The target is a DUF3224 domain-containing protein from Undibacterium.

Target sequence: MSLPQKIVWQFSVASWSETAFHEMPEAGKLSRASIANTFSGALDGLGTLEYLFVYPITPADDVLFSGYERIVGQVGTLQGSFVLKHEGIYSPTTGVSGSLTIVANSGTGDFSGIRGQGNIIAKAGEHGGSYTLQIENQV

Starting minibinder sequence: MSDDDEYYVIAREDLDGNTTIESSGSRPNITNQSLDDFEVLEVLSEITDEDGDIWYWLKIKKK

Modelled complex:
């Protein structure tokens, strides 16, 4: 069985540990977070994610984030792991919106050679959201 | 029937040491069962949540 061209699945945040590593009154805050995710839907599995955050001087502005997540799991009968690069924003009123890119050469097992890109979305105040990936041709 | 001996599951271990299958992918008929009824063949990943529970991605087989 081959990977579907598009997969959509849900994540739930199992753990979030965030620490500021630089602050100054005139510039705002830089933080890092270690995040654990559980996944269900088209992909079942776990994610281990590290984010870096840029908190703006102006509290109402978007928080910027970027990071890497290793996903270990299953799509249908296919099992393995791969790494996603995350990049996006957190809006205090509209939630998370970001892009996901599969890191080239990061796939293992049945995901060897996996490539693609997609999105992460979560509404403000929710403890989870959705990932969408468009999988590139794997001949 | 004999072709379905091995499963990949999400399991959770609480602070009291109780382990429960939380998701079985395409096999939801074993969700909420105790992991004690299964042989763990491989621990592929684990994550500790903020409450101290441990979440596992496992390959398992019925005893």
């Amino acid at each position: 069985m081959s990977l579907p061209q598009k997969i959509v699945w849900q994540f739930s945040v199992a753990s979030w540990s965030e620490t500021a590593f630089h602050e100054m009154p005139e510039a705002g805050k830089l933080s890092r977070a270690s995040i654990a995710n559980t996944f269900s839907g088209a992909l079942d599995g776990l994610g281990t994610l590290e984010y870096l955050f840029v908190y703006p001087i102006t509290p109402a502005d978007d928080v910027l984030f970027s990071g890497y997540e290793r996903i270990v799991g299953q799509v249908g009968t296919l099992q393995g792991s791969f790494v996603l690069k995350h990049e996006g924003i957190y809006s205090p009123t509209t939630g998370v919106s970001g892009s996901l890119t599969i890191v080239a050469n990061s796939g293992t097992g049945d995901f060897s050679g996996i490539r693609g890109q997609g999105n992460i979305i979560a509404k403000a105040g929710e403890h989870g959201g959705s990932y969408t990936l468009q999988i590139e041709n794997q001949v | 029937m004999s072709d379905d001996d091995e499963y990949y599951v999400i399991a959770r271990e609480d602070l009291d040491g109780n382990t429960t299958i939380e998701s079985s992918g395409s096999r939801p008929n074993i969700t909420n069962q105790s992991l004690d009824d299964f042989e763990v063949l491989e621990v592929l990943s684990e994550i500790t949540d903020e409450d101290g529970d441990i979440w596992y991605w496992l390959k398992i087989k019925k005893k």

All structures and outcomes below come from computational prediction, and none has been measured in an experiment.

## Variant 1: S45Y and T48H

For S45Y with T48H, the model expects binding to fall. In the template, the best design so far, both residues lie on binder strand 3, where S45 packs against target V72 and T48 grazes target S15. The variant has no reliable binding pose. The larger rings may crowd the interface, but neither edit can be blamed alone, and the starting design remains the template.

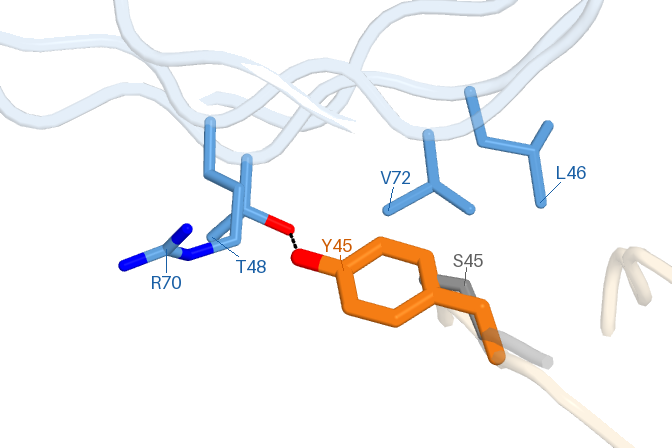
S45Y near target L46, T48, R70 and V72, with the old side chain gray, the new one orange and target residues blue. Only one of the repeated predictions is pictured each time, with dashes for its possible hydrogen bonds; the text follows the consensus of the predictions, so the two can differ.

## Variant 2: W55V

The predicted consequence of W55V is that binding worsens. W55, on binder strand 4, rests against target T38, and with valine there the model cannot place the binder with confidence. The short side chain probably cannot cover the surface that the indole ring reaches. W55 stays.

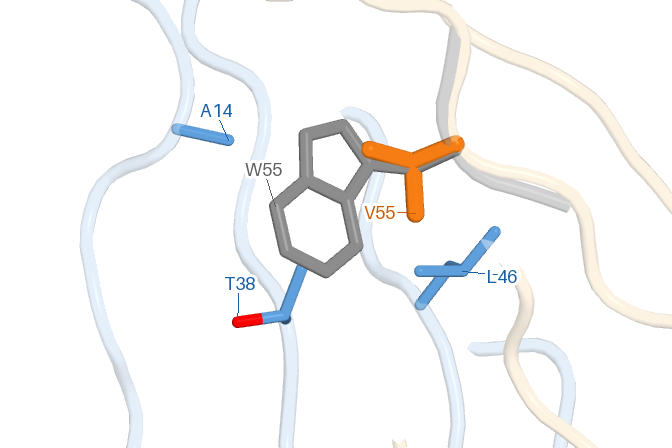
W55V, overlaid on the earlier design's pose, near target A14, T38 and L46.

## Variant 3: E46T

According to the prediction, the E46T variant binds about as well as the template. Binder E46, on strand 3, only brushes target L46, and threonine makes no persistent contact, although binder E50 gains packing against target W16. This side chain seems to contribute little, and the edit is not kept.

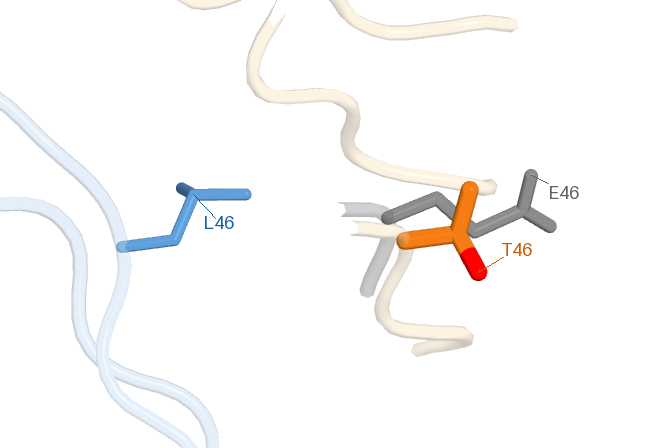
E46T near target L46.

## Variant 4: I47F

The predicted change in binding for I47F is an increase. On binder strand 3, isoleucine packs against target A36 and L46. Phenylalanine keeps these contacts and also reaches target A14 and N37, suggesting that a broad, flat ring covers this largely nonpolar patch more fully. This variant becomes the template.

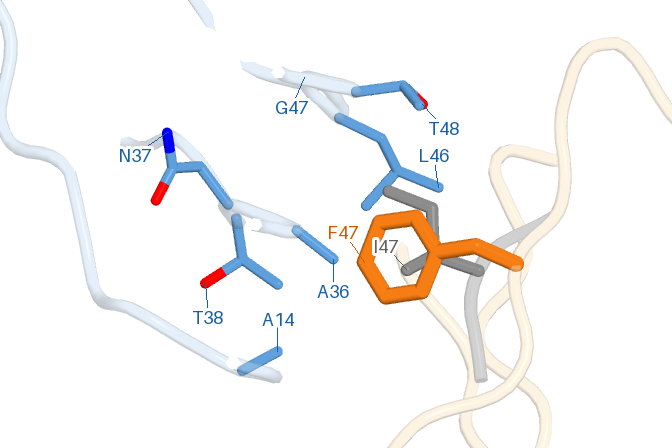
I47F near target A14, A36, N37, T38 and L46.

## Variant 5: S24G and W57F

S24G with W57F counts as a predicted gain for binding. Binder loop position 24 has no lasting target contact before or after. On strand 4, F57 keeps the tryptophan's packing against target G45, L46, V72, G73 and Q74, but gives up contact with target D44 and a hydrogen bond to target Q79.

Elsewhere, binder S23 gains a hydrogen bond to target D44, binder W55 reaches target L46, and binder I10 trades target L46 for D44. Binder E50 loses a backbone hydrogen bond to target S15. The smaller ring may let the surfaces settle together, though the glycine could also contribute. Both edits are carried forward.

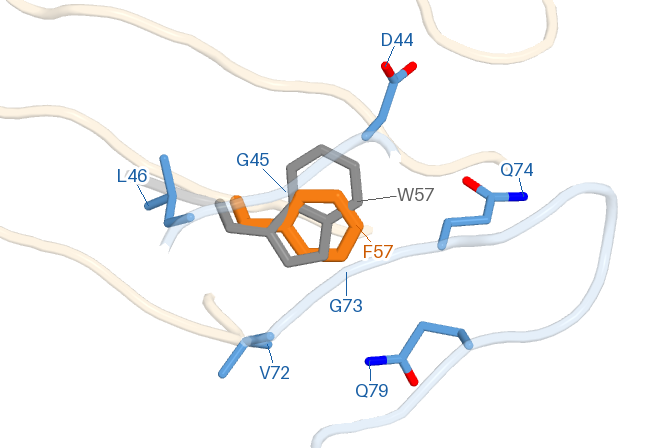
W57F near target D44, G45, L46, V72, G73, Q74 and Q79.

## Variant 6: F47L and Y56F

In the variant with F47L and Y56F, the modelled interaction with the target is weakened. Binder L47 retains target A36 and L46 but loses A14 and N37, returning to the footprint of the original isoleucine. Position 56, on strand 4, skims target L46 with either ring. The reduced coverage at 47 is the likelier cause, although the edits are not separated. Neither is kept.

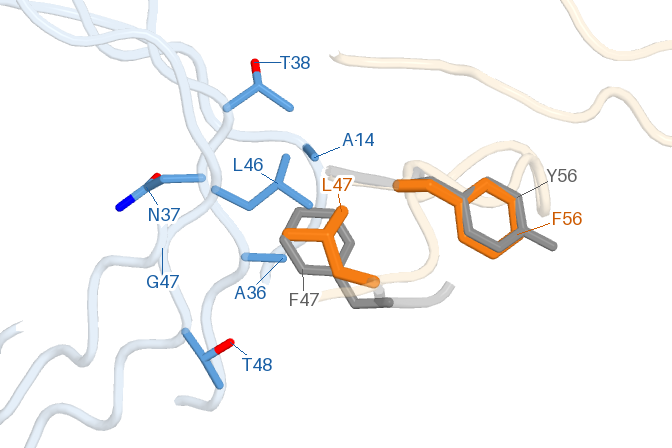
F47L and Y56F near target A14, A36, N37, T38 and L46.

## Variant 7: S45D, E46I and F57M

For S45D, E46I and F57M together, the model expects binding to drop. Binder D45 still packs against target V72, now placing a charge by a nonpolar side chain, and binder I46 loses the faint contact with target L46. M57 keeps only target L46 and G73 from the ring's footprint, and binder E50 loses a hydrogen bond to the backbone of target W16. Thinner packing and the new charge are both plausible costs. The template is unchanged.

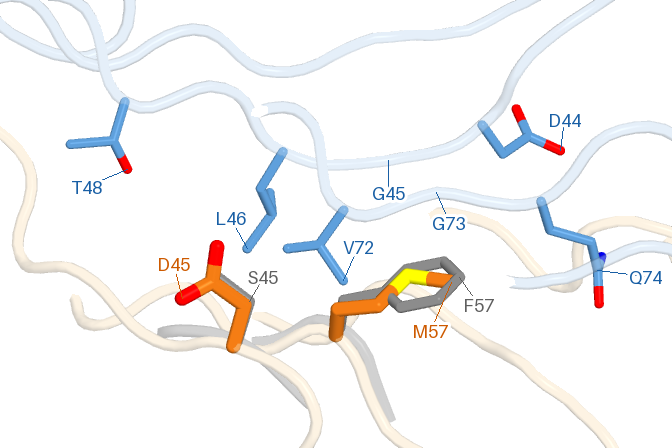
F57M and S45D near target D44, G45, L46, T48, V72, G73 and Q74.

## Variant 8: Y8H, S23N and F47E

The predicted consequence of Y8H, S23N and F47E is that binding worsens sharply. In the template, Y8 on strand 1 lies against target Q74 and Q79, S23 on strand 2 hydrogen-bonds to target D44, and F47 covers the patch around target A36 and L46. The variant finds no dependable pose. A carboxylate probably suits that patch poorly, but any of the edits could contribute, and none is kept.

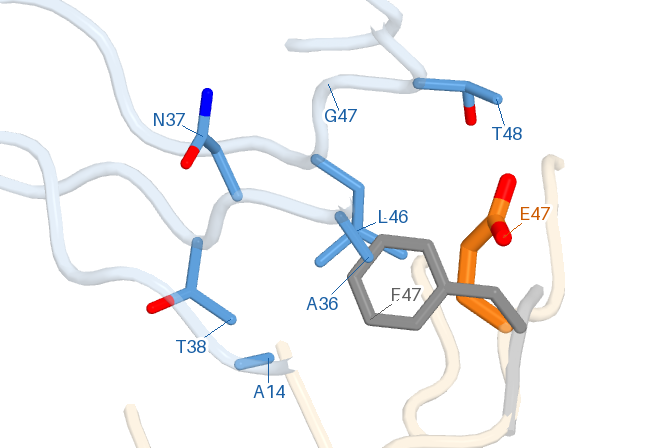
F47E, overlaid on the earlier design's pose, near target A14, A36, N37, T38 and L46.

## Variant 9: Y8R

According to the prediction, the Y8R variant binds far worse than the template. Binder Y8 offers a flat face to target Q74 and Q79, and with arginine the binder's placement becomes uncertain. A flexible, charged chain apparently cannot stand in for the ring beside these neutral amides. Y8 stays.

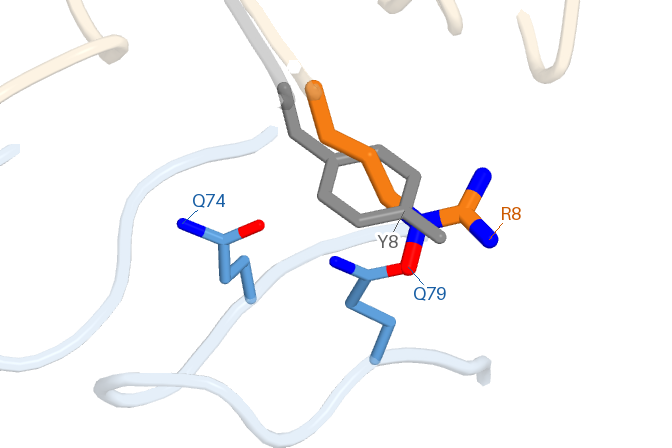
Y8R near target Q74 and Q79.

## Variant 10: Y8I, F47E and W55L

The predicted change in binding for Y8I, F47E and W55L is a large decrease. The edits remove the binder's rings from target Q74 and Q79, from the patch around target A36, and from target T38 and L46, respectively. No trustworthy pose results. This fits a need for aromatic packing without showing which loss matters most, and the template stands.

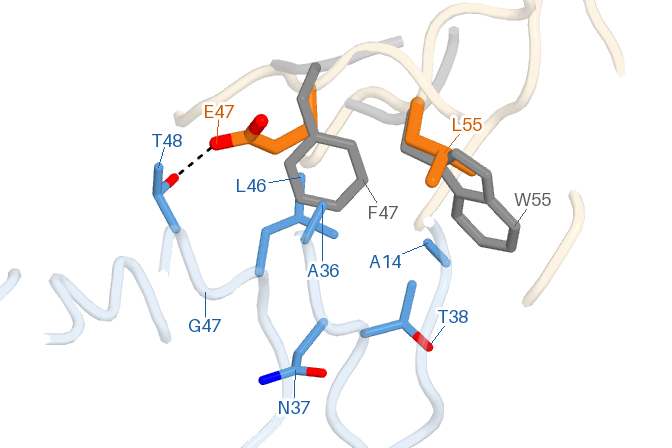
F47E and W55L near target A14, A36, N37, T38 and L46.

## Variant 11: F47Y

F47Y counts as a large predicted loss for binding. Binder Y47 keeps the packing against target A14, A36, N37 and L46, and adds hydrogen bonds to target T38 and to the backbone of N37 and T38. However, binder S23 loses its hydrogen bond to target D44, and binder F57 loses target Q74. Accommodating the hydroxyl may shift the binder, and burying it carries a desolvation cost, but the contacts do not fully explain so large a drop. F47 stays.

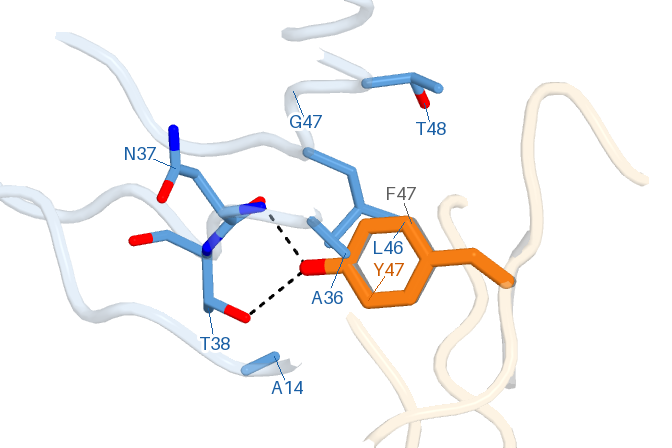
F47Y near target A14, A36, N37, T38 and L46.

## Variant 12: F57S

In the F57S variant, the modelled interaction with the target is greatly weakened. Binder F57 spans target G45, L46, V72, G73 and Q74, whereas serine leaves the binder without a well-defined pose. Glycines have no side chain, so this surface probably needs a large partner to lie across it. The edit is discarded.

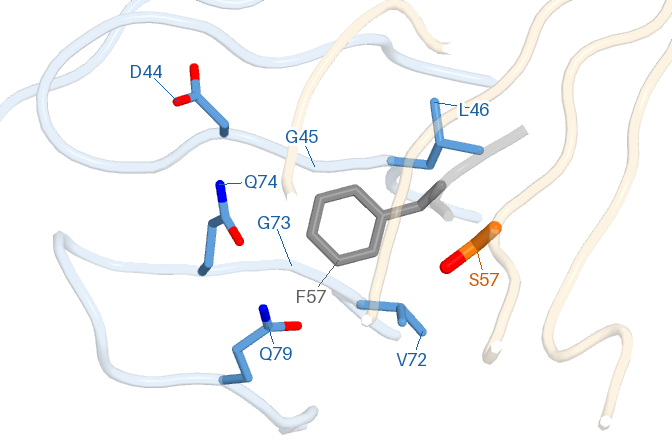
F57S near target G45, L46, V72, G73 and Q74.

## Variant 13: F57N

For F57N, the model expects binding to fall. Binder N57 packs against target L46 and hydrogen-bonds to target Q74, but no longer covers G45, V72 or G73. The polar contact may explain why the predicted loss is milder than with serine, yet it does not appear to replace the ring's packing. F57 stays.

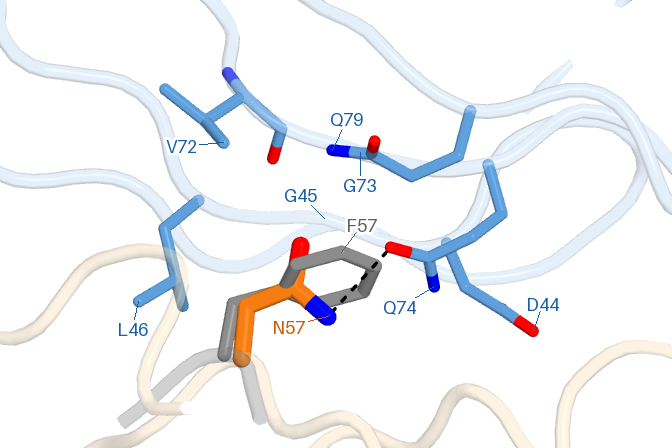
F57N near target G45, L46, V72, G73 and Q74.

## Variant 14: I10T, S26A and R27N

The predicted consequence of I10T, S26A and R27N is that binding improves. On binder strand 1, I10 packs against target D44 and G45, whereas T10 only grazes these and L46. In the binder loop, A26 gains packing against target G76 and T77, where serine had no stable contact, and position 27 has none before or after. Binder S23 now also packs against target D44, while binder Y8 loses its packing against target Q74.

The new loop contact may help, as may a smaller, more polar neighbour for target D44, but no edit is tested alone. All three enter the template.

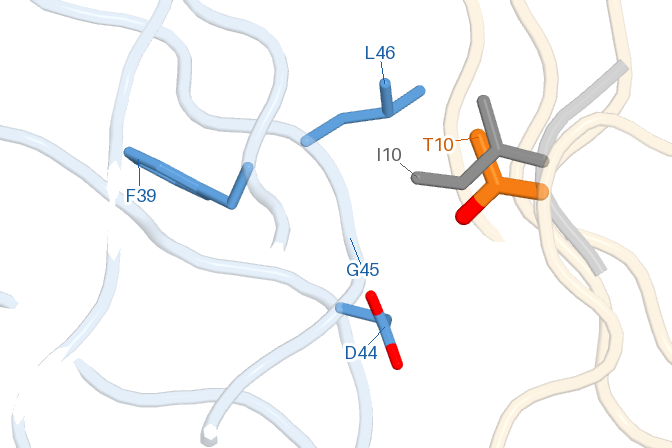
I10T near target F39, D44, G45 and L46.

## Variant 15: D49S

According to the prediction, the D49S variant binds much as the template does. Aspartate and serine both pack against target A14 from binder strand 3, suggesting that this contact does not need a negative charge. The template retains D49.

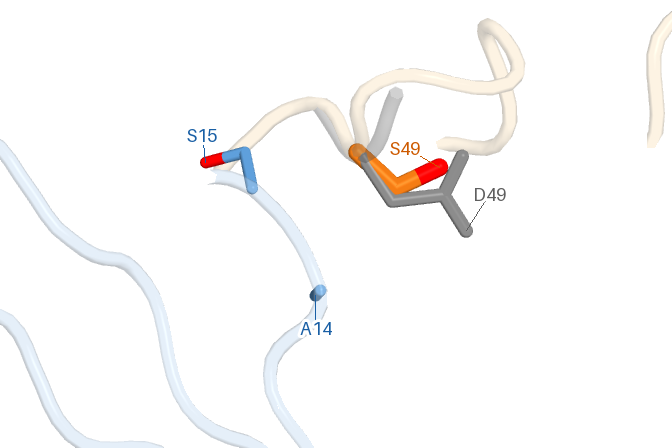
D49S near target A14 and S15.

## Variant 16: Y8N, L44F and E50D

The predicted change in binding for Y8N, L44F and E50D is a decrease. Binder Y8 makes a backbone hydrogen bond to target Q74 and packs against Q79, whereas N8 bonds to and packs against Q74 alone. On strand 3, F44 packs against target Q79, which leucine only brushed along with V72. In the loop, D50 preserves the glutamate's contacts with target A14, S15 and W16 and adds a hydrogen bond to S15. Binder S23 loses its packing against target D44.

Removal of the ring at position 8 is a plausible cause, though it is not isolated. None of the edits is kept.

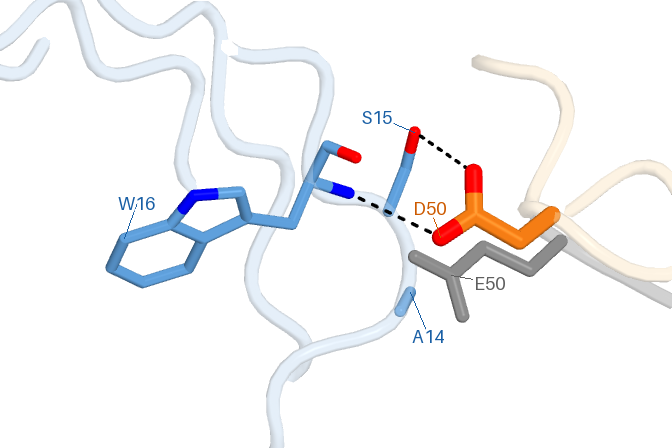
E50D near target A14, S15 and W16.

## Variant 17: D49E and E50K

D49E with E50K counts as a large predicted loss for binding. Binder E49 still packs against target A14, but K50 makes only glancing contact with target A14 and S15. The backbone-to-backbone hydrogen bond with A14 and the bond to the backbone of target W16 both disappear, and binder S23 loses its packing against target D44.

Lysine cannot accept a hydrogen bond through its side chain as a carboxylate does, which may release the loop, although the longer E49 could also disturb it. The template is unchanged.

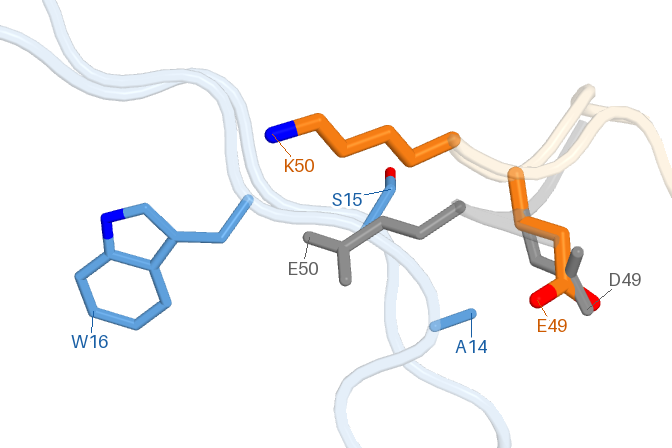
E50K and D49E near target A14, S15 and W16.

## Variant 18: A26L, D49N and F57R

In the variant with A26L, D49N and F57R, the modelled interaction with the target is greatly weakened. Binder L26 adds target Q74 to its contacts with G76 and T77. Binder N49 trades packing against target A14 for a hydrogen bond to its backbone and packing against S15. R57 forms a salt bridge and a hydrogen bond with target D44 and keeps G45, L46 and V72, but loses G73, Q74 and Q79.

Binder Y8 also loses its backbone bond to target Q74, and binder S23 and F47 lose packing against target D44 and T38, respectively. The new polar contacts seem not to offset these losses, though the blame cannot be assigned to one edit. None is kept.

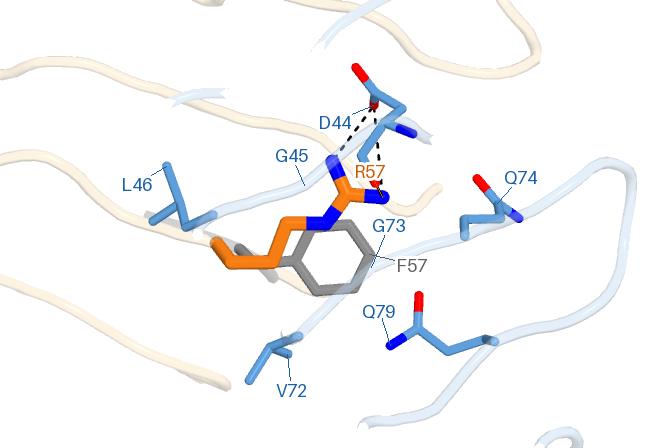
F57R near target D44, G45, L46, V72, G73, Q74 and Q79.

## What the predictions favor

The best design is variant 14, which carries I10T, S24G, S26A, R27N, I47F and W57F. It is predicted to bind far better than the starting design, with a confidently modelled interface.

Final sequence: MSDDDEYYVTAREDLDGNTTIESGGANPNITNQSLDDFEVLEVLSEFTDEDGDIWYFLKIKKK

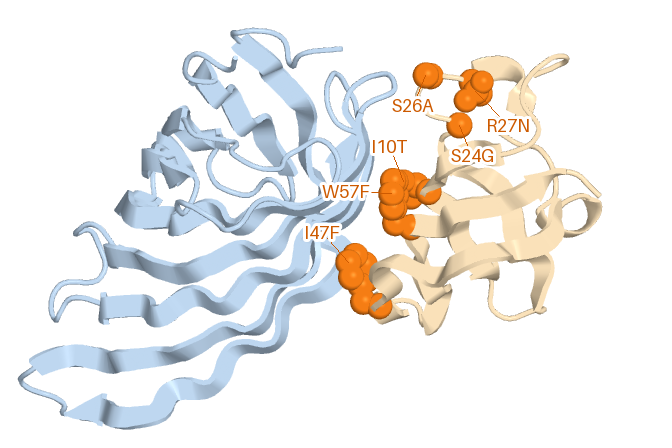
The whole final complex, with the target pale blue, the binder pale orange and the side chains that differ from the start as orange spheres.

The predictions favor a binder that lays aromatic rings across the target's strands. Phenylalanine suits binder position 47, over target A14, A36, N37, T38 and L46, and position 57, over target G45, L46, V72, G73, Q74 and Q79. Binder W55 covers target T38 and L46, and binder Y8 lies against target Q79.

Around these rings, the favored design has small residues: S23 bonding to target D44 with T10 nearby, A26 against target G76 and T77, and S45 against target V72. The support for these comes from combined edits. An acidic residue at binder position 50 appears to secure the loop against target A14, S15 and W16, while positions 46 and 49 tolerate threonine and serine, respectively.

The predictions disfavor replacing the rings with small, aliphatic or charged side chains, adding a hydroxyl to F47, and pairing K50 with E49. On this surface, extra hydrogen bonds or a salt bridge do not improve predicted binding when aromatic packing is lost along the way.